# Changing a nanobody against a DUF427 protein

The target is a DUF427 domain-containing protein from Caulobacterales.

Target sequence: MTKPDPNHPITVAPATTRWRAVFGGHVIADSADALVLNEKAYPPVIYFPREDVEMVFLSRTDRRTHCPHKGDAAYYTIARDGRIAENAVWTYETPYDHVAPIAGRLAFYPDQVELHAVDDAAVNPHHRETDVDAIVQHTDAGDGRSQREHWPANVETPGLDGGGR

Starting nanobody, numbered sequentially rather than by an antibody scheme: QVQLVESGGGLVQAGGSLRLSCAASGSISRIYAMGWYRQAPGKERELVAAISTGSGSTYYADSVKGRFTISRDNAKNTVYLQMNSLKPEDTAVYYCAAADPPIDDDYWGQGTQVTVSS

This is the structural model for those sequences.
Amino acid sequence: MTKPDPNHPITVAPATTRWRAVFGGHVIADSADALVLNEKAYPPVIYFPREDVEMVFLSRTDRRTHCPHKGDAAYYTIARDGRIAENAVWTYETPYDHVAPIAGRLAFYPDQVELHAVDDAAVNPHHRETDVDAIVQHTDAGDGRSQREHWPANVETPGLDGGGR
Amino acid sequence: QVQLVESGGGLVQAGGSLRLSCAASGSISRIYAMGWYRQAPGKERELVAAISTGSGSTYYADSVKGRFTISRDNAKNTVYLQMNSLKPEDTAVYYCAAADPPIDDDYWGQGTQVTVSS
Repeated sequence: MTKPDPNHPITVAPATTRWRAVFGGHVIADSADALVLNEKAYPPVIYFPREDVEMVFLSRTDRRTHCPHKGDAAYYTIARDGRIAENAVWTYETPYDHVAPIAGRLAFYPDQVELHAVDDAAVNPHHRETDVDAIVQHTDAGDGRSQREHWPANVETPGLDGGGR
Repeated sequence: QVQLVESGGGLVQAGGSLRLSCAASGSISRIYAMGWYRQAPGKERELVAAISTGSGSTYYADSVKGRFTISRDNAKNTVYLQMNSLKPEDTAVYYCAAADPPIDDDYWGQGTQVTVSS
């Protein structure tokens, strides 16, 4: 259907939480800007912006499918650390107008990829996961430890920026 | 082609319990979620419970929360609905369903009757 079908309701809205996708113990997507697509009574589908996905581990495949209500889907395979999940990621590059906000975003099948809503009250886990991944890939010098060591005791006091922020 | 076969329905007194099973077979490709719908006489079909195929994240309709539990056996492609504290309002035909959102494909079982006597 190129137009909304009242017997097949679809809504797209910003996620109210941060979402994280984990493949084989590795964070492959982490976003505060995900969209939630609700379709009929299906469980919600989380659509991640491409910039929040580790695209270097994804390879476009020749699988294509068609949804009468959303358009043509393209697929990616995830490969990382010797693990392969074939066609575990889909995207609508040119979805129909009523679901246009999901264009180019990525969704994951949950049988191969763990999807987590991240509590906003948790201390900024997006920054920690991203920083840890960057630090692990970058062979960090002792300077990094020096900055972090002011830091079990770096509880800022009211009115003071103790420990350098 | 996916085939879904329900079992476990029957007649039970109010306050009793039943466990429904749904076995998926056939050309099982990638399925996003499985779940249970029900349709009571004179009412529209409603989603009762659903479970994600990977994480096991669950959904429950408000009318069954705390009484029904959905679970999945990944090794056998089978989902279960444990129904406790049954009420006459739970009387319905219960359908197993599976969803693959990119294809917009709904696989449905034939239904199993659950009747709760007052």

All structures here, and every gain, loss or tie in binding, come from computation rather than measurement.

## Trial 1

Consider A33L, G54W and P102T. The binder's Ala33 touches target Pro43, Gly54 makes a backbone hydrogen bond with target Pro110, and Pro102 rests on the target's Trp90 and Tyr109 while its backbone bonds to Tyr92. Relative to the parent, here the starting design, predicted affinity is sharply lowered. No reliable complex emerges. Added bulk or the loss of proline's rigidity could be responsible.

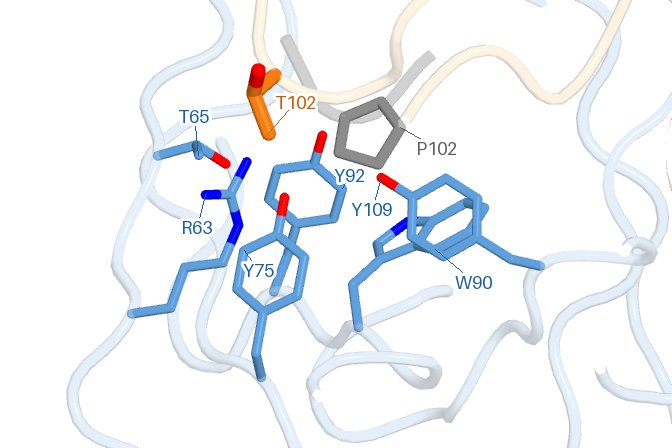
P102T laid onto the parent's pose near target Trp90, Tyr92 and Tyr109, with the old side chain gray, the new one orange and target residues blue. Throughout, dashed lines are the polar contacts of just the one model drawn; the text follows the consensus of the predictions, so the two can differ.

## Trial 2

T53V changes a CDR2 threonine that only grazes the target's Pro110 and Asp111. The variant's predicted affinity rises above the parent's, and it becomes the new parent. The binder repositions, and Val53 meets target Asp111 as binder Arg30 stops packing there. Valine has threonine's shape without the hydroxyl, so it may be easier to bury.

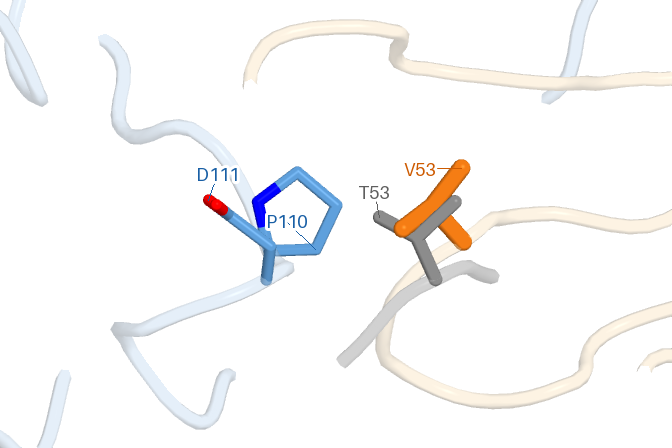
T53V beside target Pro110 and Asp111.

## Trial 3

A99H and D104G both lie in CDR3, where Ala99 touches target Tyr42 and Asp104 sits against target Cys67, close to the like-charged Glu39. Following these changes, the complex shows improved binding in the model, and both are kept. His99 contacts the target's Tyr42 and Trp151, while Gly104 makes only glancing contacts. Better aromatic packing and relief of charge repulsion are both plausible, and cannot be separated here.

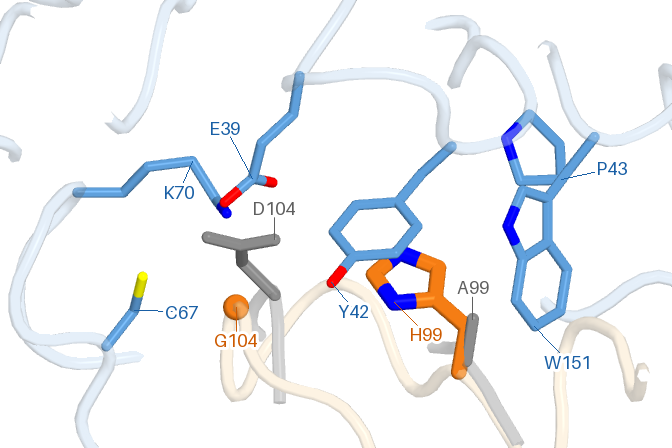
D104G and A99H near target Glu39, Tyr42, Cys67 and Trp151, with the old binder laid onto the new pose.

## Trial 4

G56S changes a binder glycine with no lasting target contact, and I103E an isoleucine resting on target Thr65. The pair is predicted to hurt binding, so the parent stays. Glu103 keeps Thr65 and forms a salt bridge with target Arg63, but the binder moves and loses hydrogen bonds to the target's Trp151 and Asn154. The new charge pair apparently does not cover the losses.

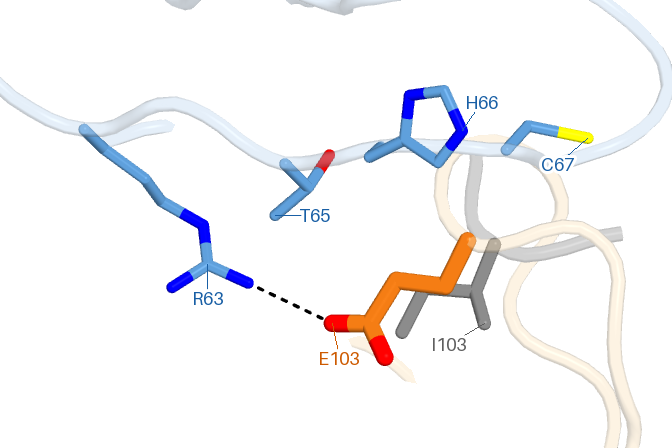
I103E beside target Arg63, Thr65, His66 and Cys67.

## Trial 5

Next come G35Q, I103R and G104R. The binder's Gly35 grazes target Trp151, Ile103 touches target Thr65, and Gly104 skims the target around Glu39 and Lys70. The computed effect on binding is strongly negative. Arg104 reaches target Pro68, but Arg103 approaches the target's positive Arg63, and binder Ala33 loses Trp151 as the complex rearranges. Repulsion and crowding may both contribute.

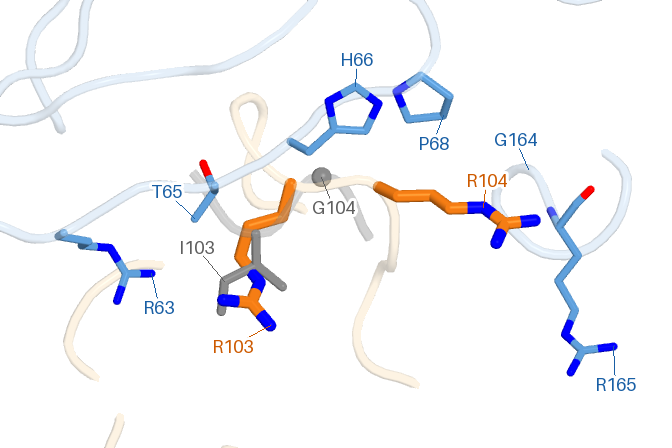
G104R and I103R near target Arg63, Thr65 and Pro68, with the old binder laid onto the new pose.

## Trial 6

Consider G56S alone, at the CDR2 glycine that has no steady partner. Predicted affinity is lowered relative to the parent. Ser56 finds no partner either, yet the binder shifts and its Arg30 loses target Ala88 and the salt bridge to target Asp111. The loop may need glycine's backbone freedom. This also means Glu103 need not have caused the loss in trial 4.

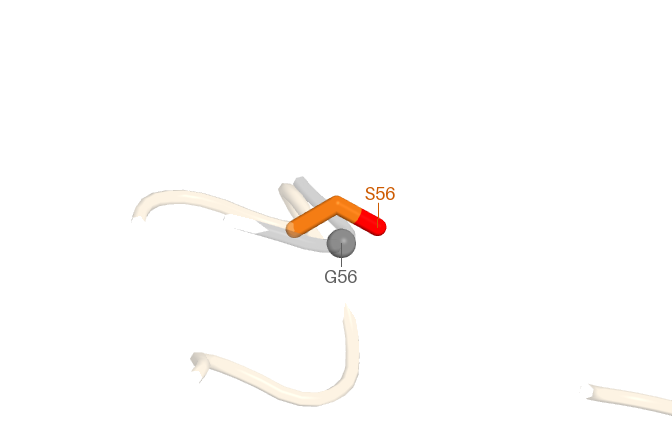
G56S, with no target residue close enough to be drawn.

## Trial 7

Y32L, G54F and H99K span all three CDRs. The binder's Tyr32 nestles among target Pro43, Val45, Trp90 and Pro110 and hydrogen-bonds to the Pro44 backbone. The backbones of Tyr32 and Gly54 bond to target Asn154, and His99 touches target Tyr42 and Trp151.

The variant's predicted affinity sinks far below the parent's. Leu32 retains only Pro110, which Phe54 also touches. Lys99 pairs with target Glu39 but comes near the like-charged Lys70. Losing the tyrosine's many contacts is a likely cost, though not an isolated one.

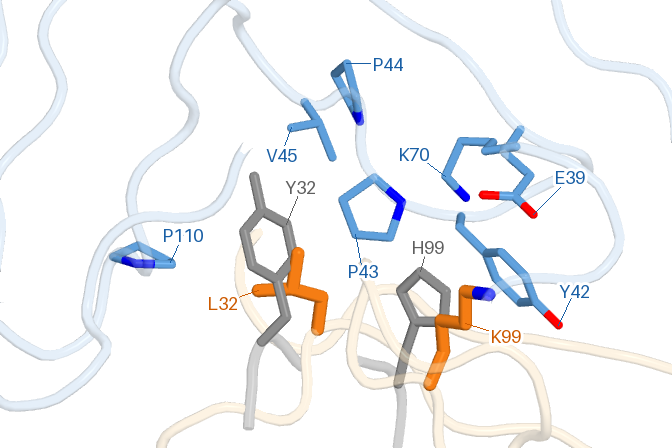
Y32L and H99K among target Glu39, Tyr42, Pro43, Val45, Lys70 and Pro110.

## Trial 8

Y32G and G54S revisit that tyrosine and glycine, while P101F changes a binder proline that lies against target Val45 and Trp90, its backbone bonded to target Lys70. The modelled complex shows severely impaired binding, with no trustworthy placement of the binder. Removing one ring and forcing in a larger one nearby could disrupt the fit around Trp90.

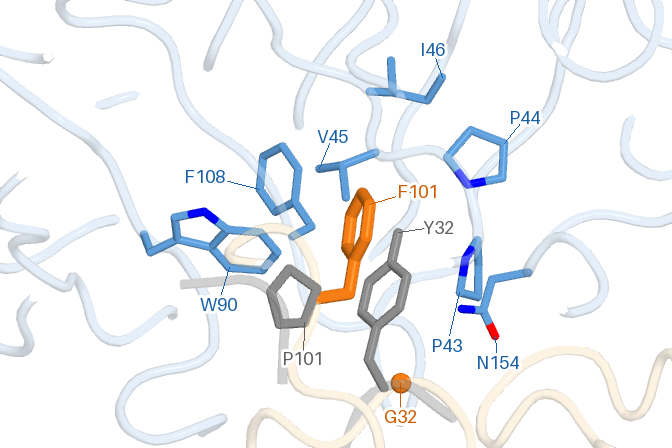
Y32G and P101F laid onto the parent's pose near target Pro43, Val45 and Trp90.

## Trial 9

This trial combines A33K, T58E and G104P. The binder's Ala33 touches target Trp151, Thr58 brushes target Pro152, and Gly104 lies loosely by target Cys67. Together the changes are predicted to hurt binding badly. No dependable structure results, so contacts offer no explanation, though a long charged side chain at 33 or a constrained backbone at 104 might fit poorly.

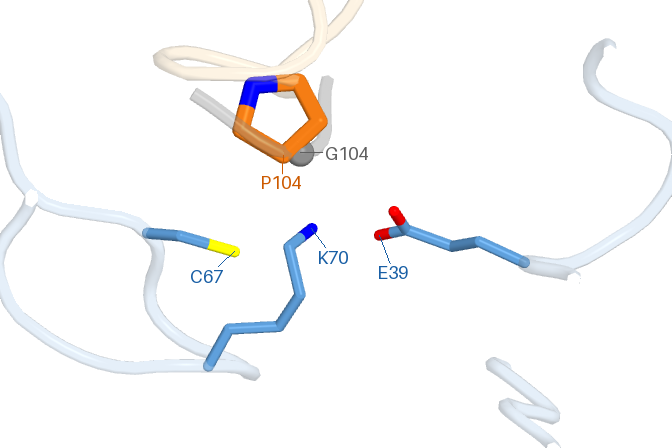
G104P laid onto the parent's pose near target Glu39, Cys67 and Lys70.

## Trial 10

Here the changes are I28T, R30S and Y59L. The binder's Ile28 has no steady contact. Arg30 touches the target's Ala88 and Tyr109, bonds to the Glu86 backbone and forms a salt bridge with Asp111. Tyr59 lies along the target's Arg148, Glu149 and Pro152, bonding to the Arg148 backbone.

The predicted effect on binding is positive, and all three pass into the new parent. The binder resettles with Ser30 on target Tyr109, Leu59 on target Leu160 and Ser29 on target Gln112, while Thr28 stays free. Several polar contacts disappear, so the gain is not readily explained, although the leucine pairing may help.

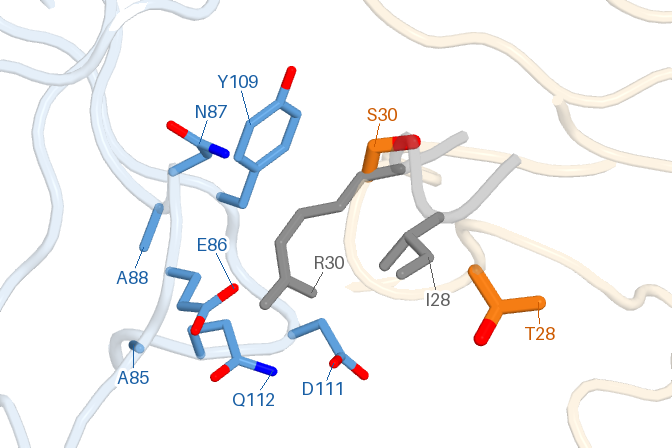
R30S and I28T near target Glu86, Ala88, Tyr109, Asp111 and Gln112.

## Trial 11

Consider L59P and P101I, which change the binder leucine on target Leu160 and the proline on target Val45 and Trp90. Predicted affinity is greatly lowered relative to the parent. Pro59 meets target Trp151 instead. Ile101 keeps Val45 and the backbone bond to target Lys70, but trades Trp90 for target Tyr42. Moving a proline into one segment and out of another probably disturbs the shape of both.

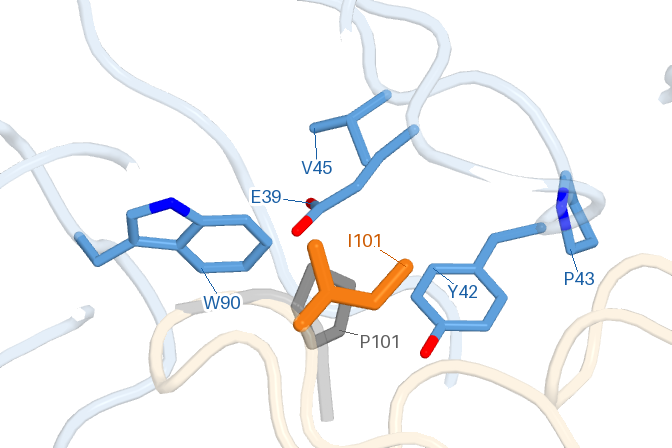
P101I among target Tyr42, Pro43, Val45 and Trp90.

## Trial 12

S29N, Y32K and I51L change the binder serine touching target Gln112, the tyrosine between target Pro43 and Trp90, and an isoleucine with no steady target contact. The variant's computed affinity falls well below the parent's, and its binding position is uncertain. Lysine in the tyrosine's largely nonpolar pocket is the natural suspect, but the others are not cleared.

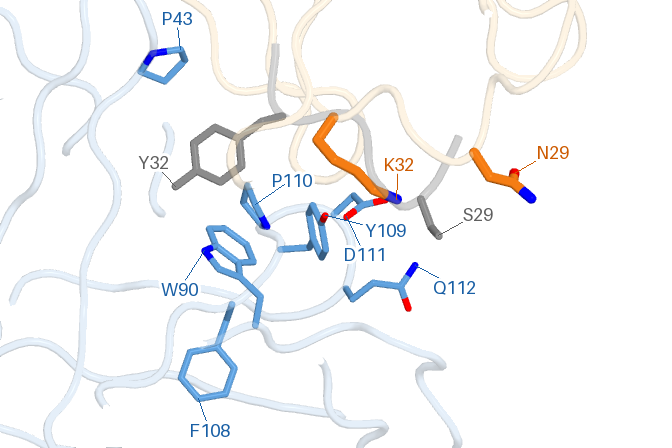
Y32K and S29N near target Pro43, Trp90, Pro110 and Gln112.

## Trial 13

Y32W alone changes the binder ring that touches target Pro43, Val45, Trp90 and Pro110 and bonds to the Pro44 backbone. Following it, the modelled complex shows greatly impaired binding. Trp32 keeps all four packing partners and adds target Tyr109 and Asn154, but the Pro44 bond is gone and the binder is displaced. The pocket seems to favor tyrosine's size and hydroxyl over extra surface.

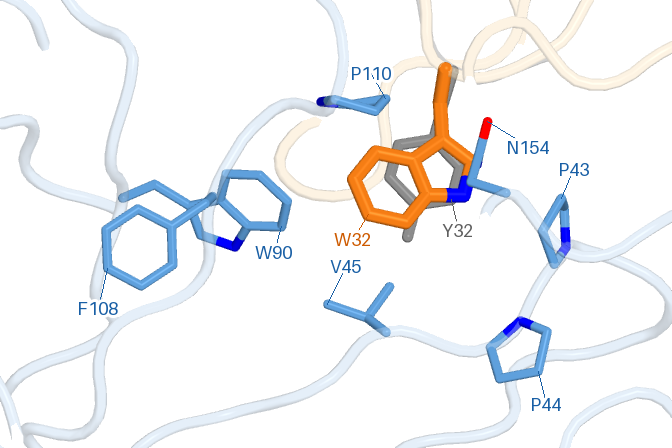
Y32W among target Pro43, Pro44, Val45, Trp90, Pro110 and Asn154.

## Trial 14

Y32L returns with G54A and T58I. The binder's Tyr32 occupies its pocket, Gly54 just reaches target Pro110, and Thr58 has no stable partner. This combination is predicted to hurt binding heavily. Leu32 ends up by the target's Tyr109, Pro110 and Asp111, Ala54 touches target Asn154, and Ile58 stays free. Leucine again misses Val45, Trp90 and the Pro44 bond, suggesting that hydrophobicity alone is insufficient.

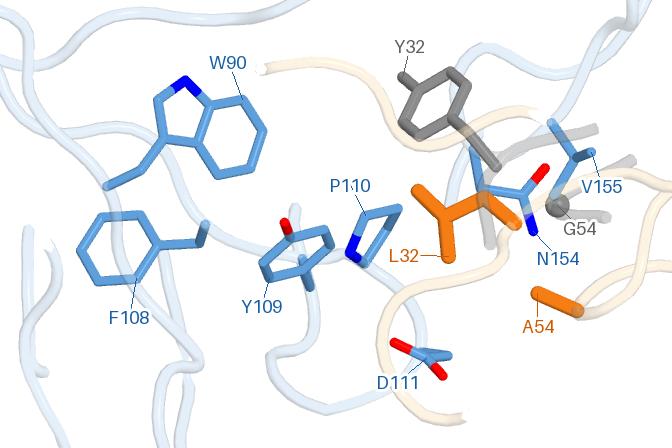
Y32L and G54A near target Trp90, Tyr109, Pro110, Asp111 and Asn154.

## Trial 15

P102Y changes a binder proline cradled by target Tyr75, Trp90 and Tyr109, its backbone bonded to target Tyr92. The predicted effect on binding is strongly negative, and no convincing complex forms. Since the threonine variant in trial 1 also lacked one, I suspect this aromatic hollow favors proline's compact ring and fixed backbone.

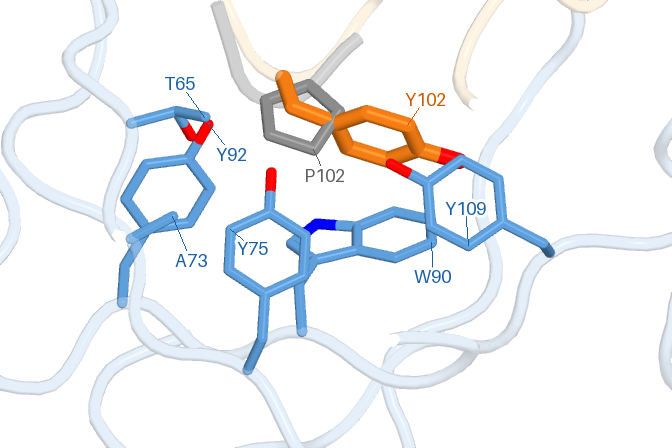
P102Y among target Tyr75, Trp90, Tyr92 and Tyr109.

## Trial 16

Consider A33M and L59M, where binder Ala33 touches target Pro43 and Leu59 touches target Leu160. Predicted affinity is much lower than the parent's. Both methionines reach target Trp151, and Met33 keeps Pro43, but the Leu160 contact goes. The binder's Ser29 and Val53 also lose target Gln112 and Pro110, respectively. The longer side chains may pull the binder into a poorer orientation.

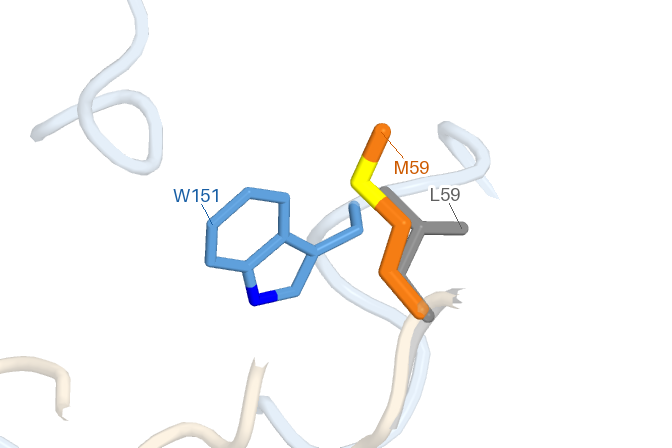
L59M beside target Trp151, with the old binder laid onto the new pose.

## Trial 17

S52G, S55P and I103T change the binder serine on target Pro43, a serine without a steady contact, and the isoleucine on target Thr65. The variant's modelled affinity drops far below the parent's. Thr103 keeps Thr65, but Gly52 and Pro55 only skim the target, and binder Tyr32 loses Pro43. A reshaped CDR2 could be what unseats CDR1.

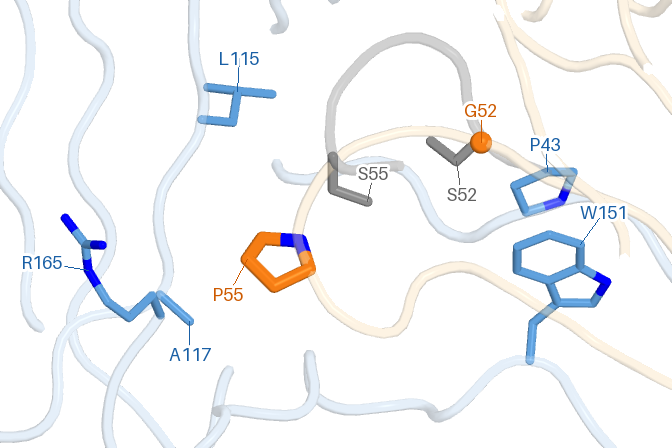
S55P and S52G near target Pro43, Leu115 and Arg165, with the old binder laid onto the new pose.

## Trial 18

S30R restores the binder's original arginine where serine touches target Tyr109. The complex shows essentially unchanged binding in the model, and the parent stays. Arg30 keeps Tyr109 and, as the binder shifts, lies against the like-charged target Arg63 without regaining its Asp111 salt bridge. Packing and repulsion may cancel. The tie suggests that R30S alone does not explain trial 10.

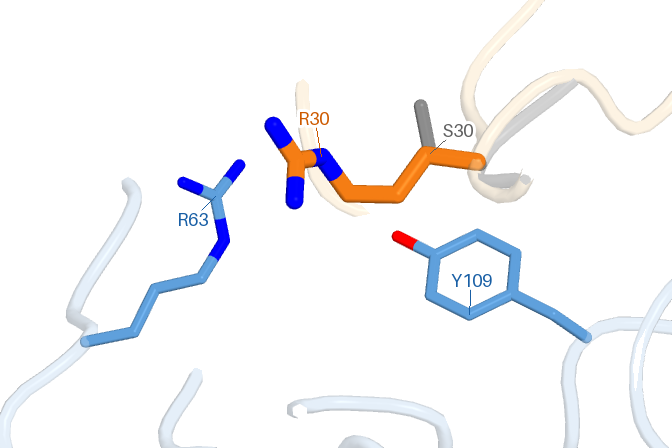
S30R beside target Arg63 and Tyr109.

## What the target wants

The best design comes from trial 10 and carries I28T, R30S, T53V, Y59L, A99H and D104G. Its modelled interface is confident, and its predicted binding is far better than the starting design's.

Final sequence: QVQLVESGGGLVQAGGSLRLSCAASGSTSSIYAMGWYRQAPGKERELVAAISVGSGSTLYADSVKGRFTISRDNAKNTVYLQMNSLKPEDTAVYYCAAHDPPIGDDYWGQGTQVTVSS

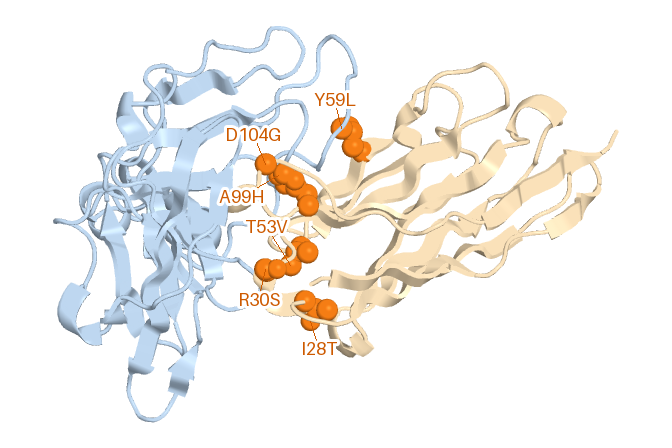
The final complex, with the target pale blue, the binder pale orange and side chains that differ from the start as orange spheres.

The predictions favor a close fit around the target's Trp90. That means tyrosine at binder position 32, filling the pocket and bonding to target Pro44, and prolines at 101 and 102 against target Val45 and the aromatic hollow. Single changes support Tyr32 and Pro102, while Pro101 was only changed in combination. Alongside them, binder Asp100 and Asp106 hydrogen-bond to target Tyr109 and Tyr42, respectively, though neither was varied.

Around this core, the predictions favor valine over threonine at binder position 53 and glycine over serine at 56, and accept serine or arginine at 30. On evidence from combined changes, they lean toward small residues at 33 and 54, leucine at 59, histidine at 99, isoleucine at 103 and glycine at 104. They argue against enlarging the core residues, reshaping CDR2 or placing like charge near target Glu39. A new salt bridge or extra contact is no guarantee of better predicted binding when it disturbs the existing fit.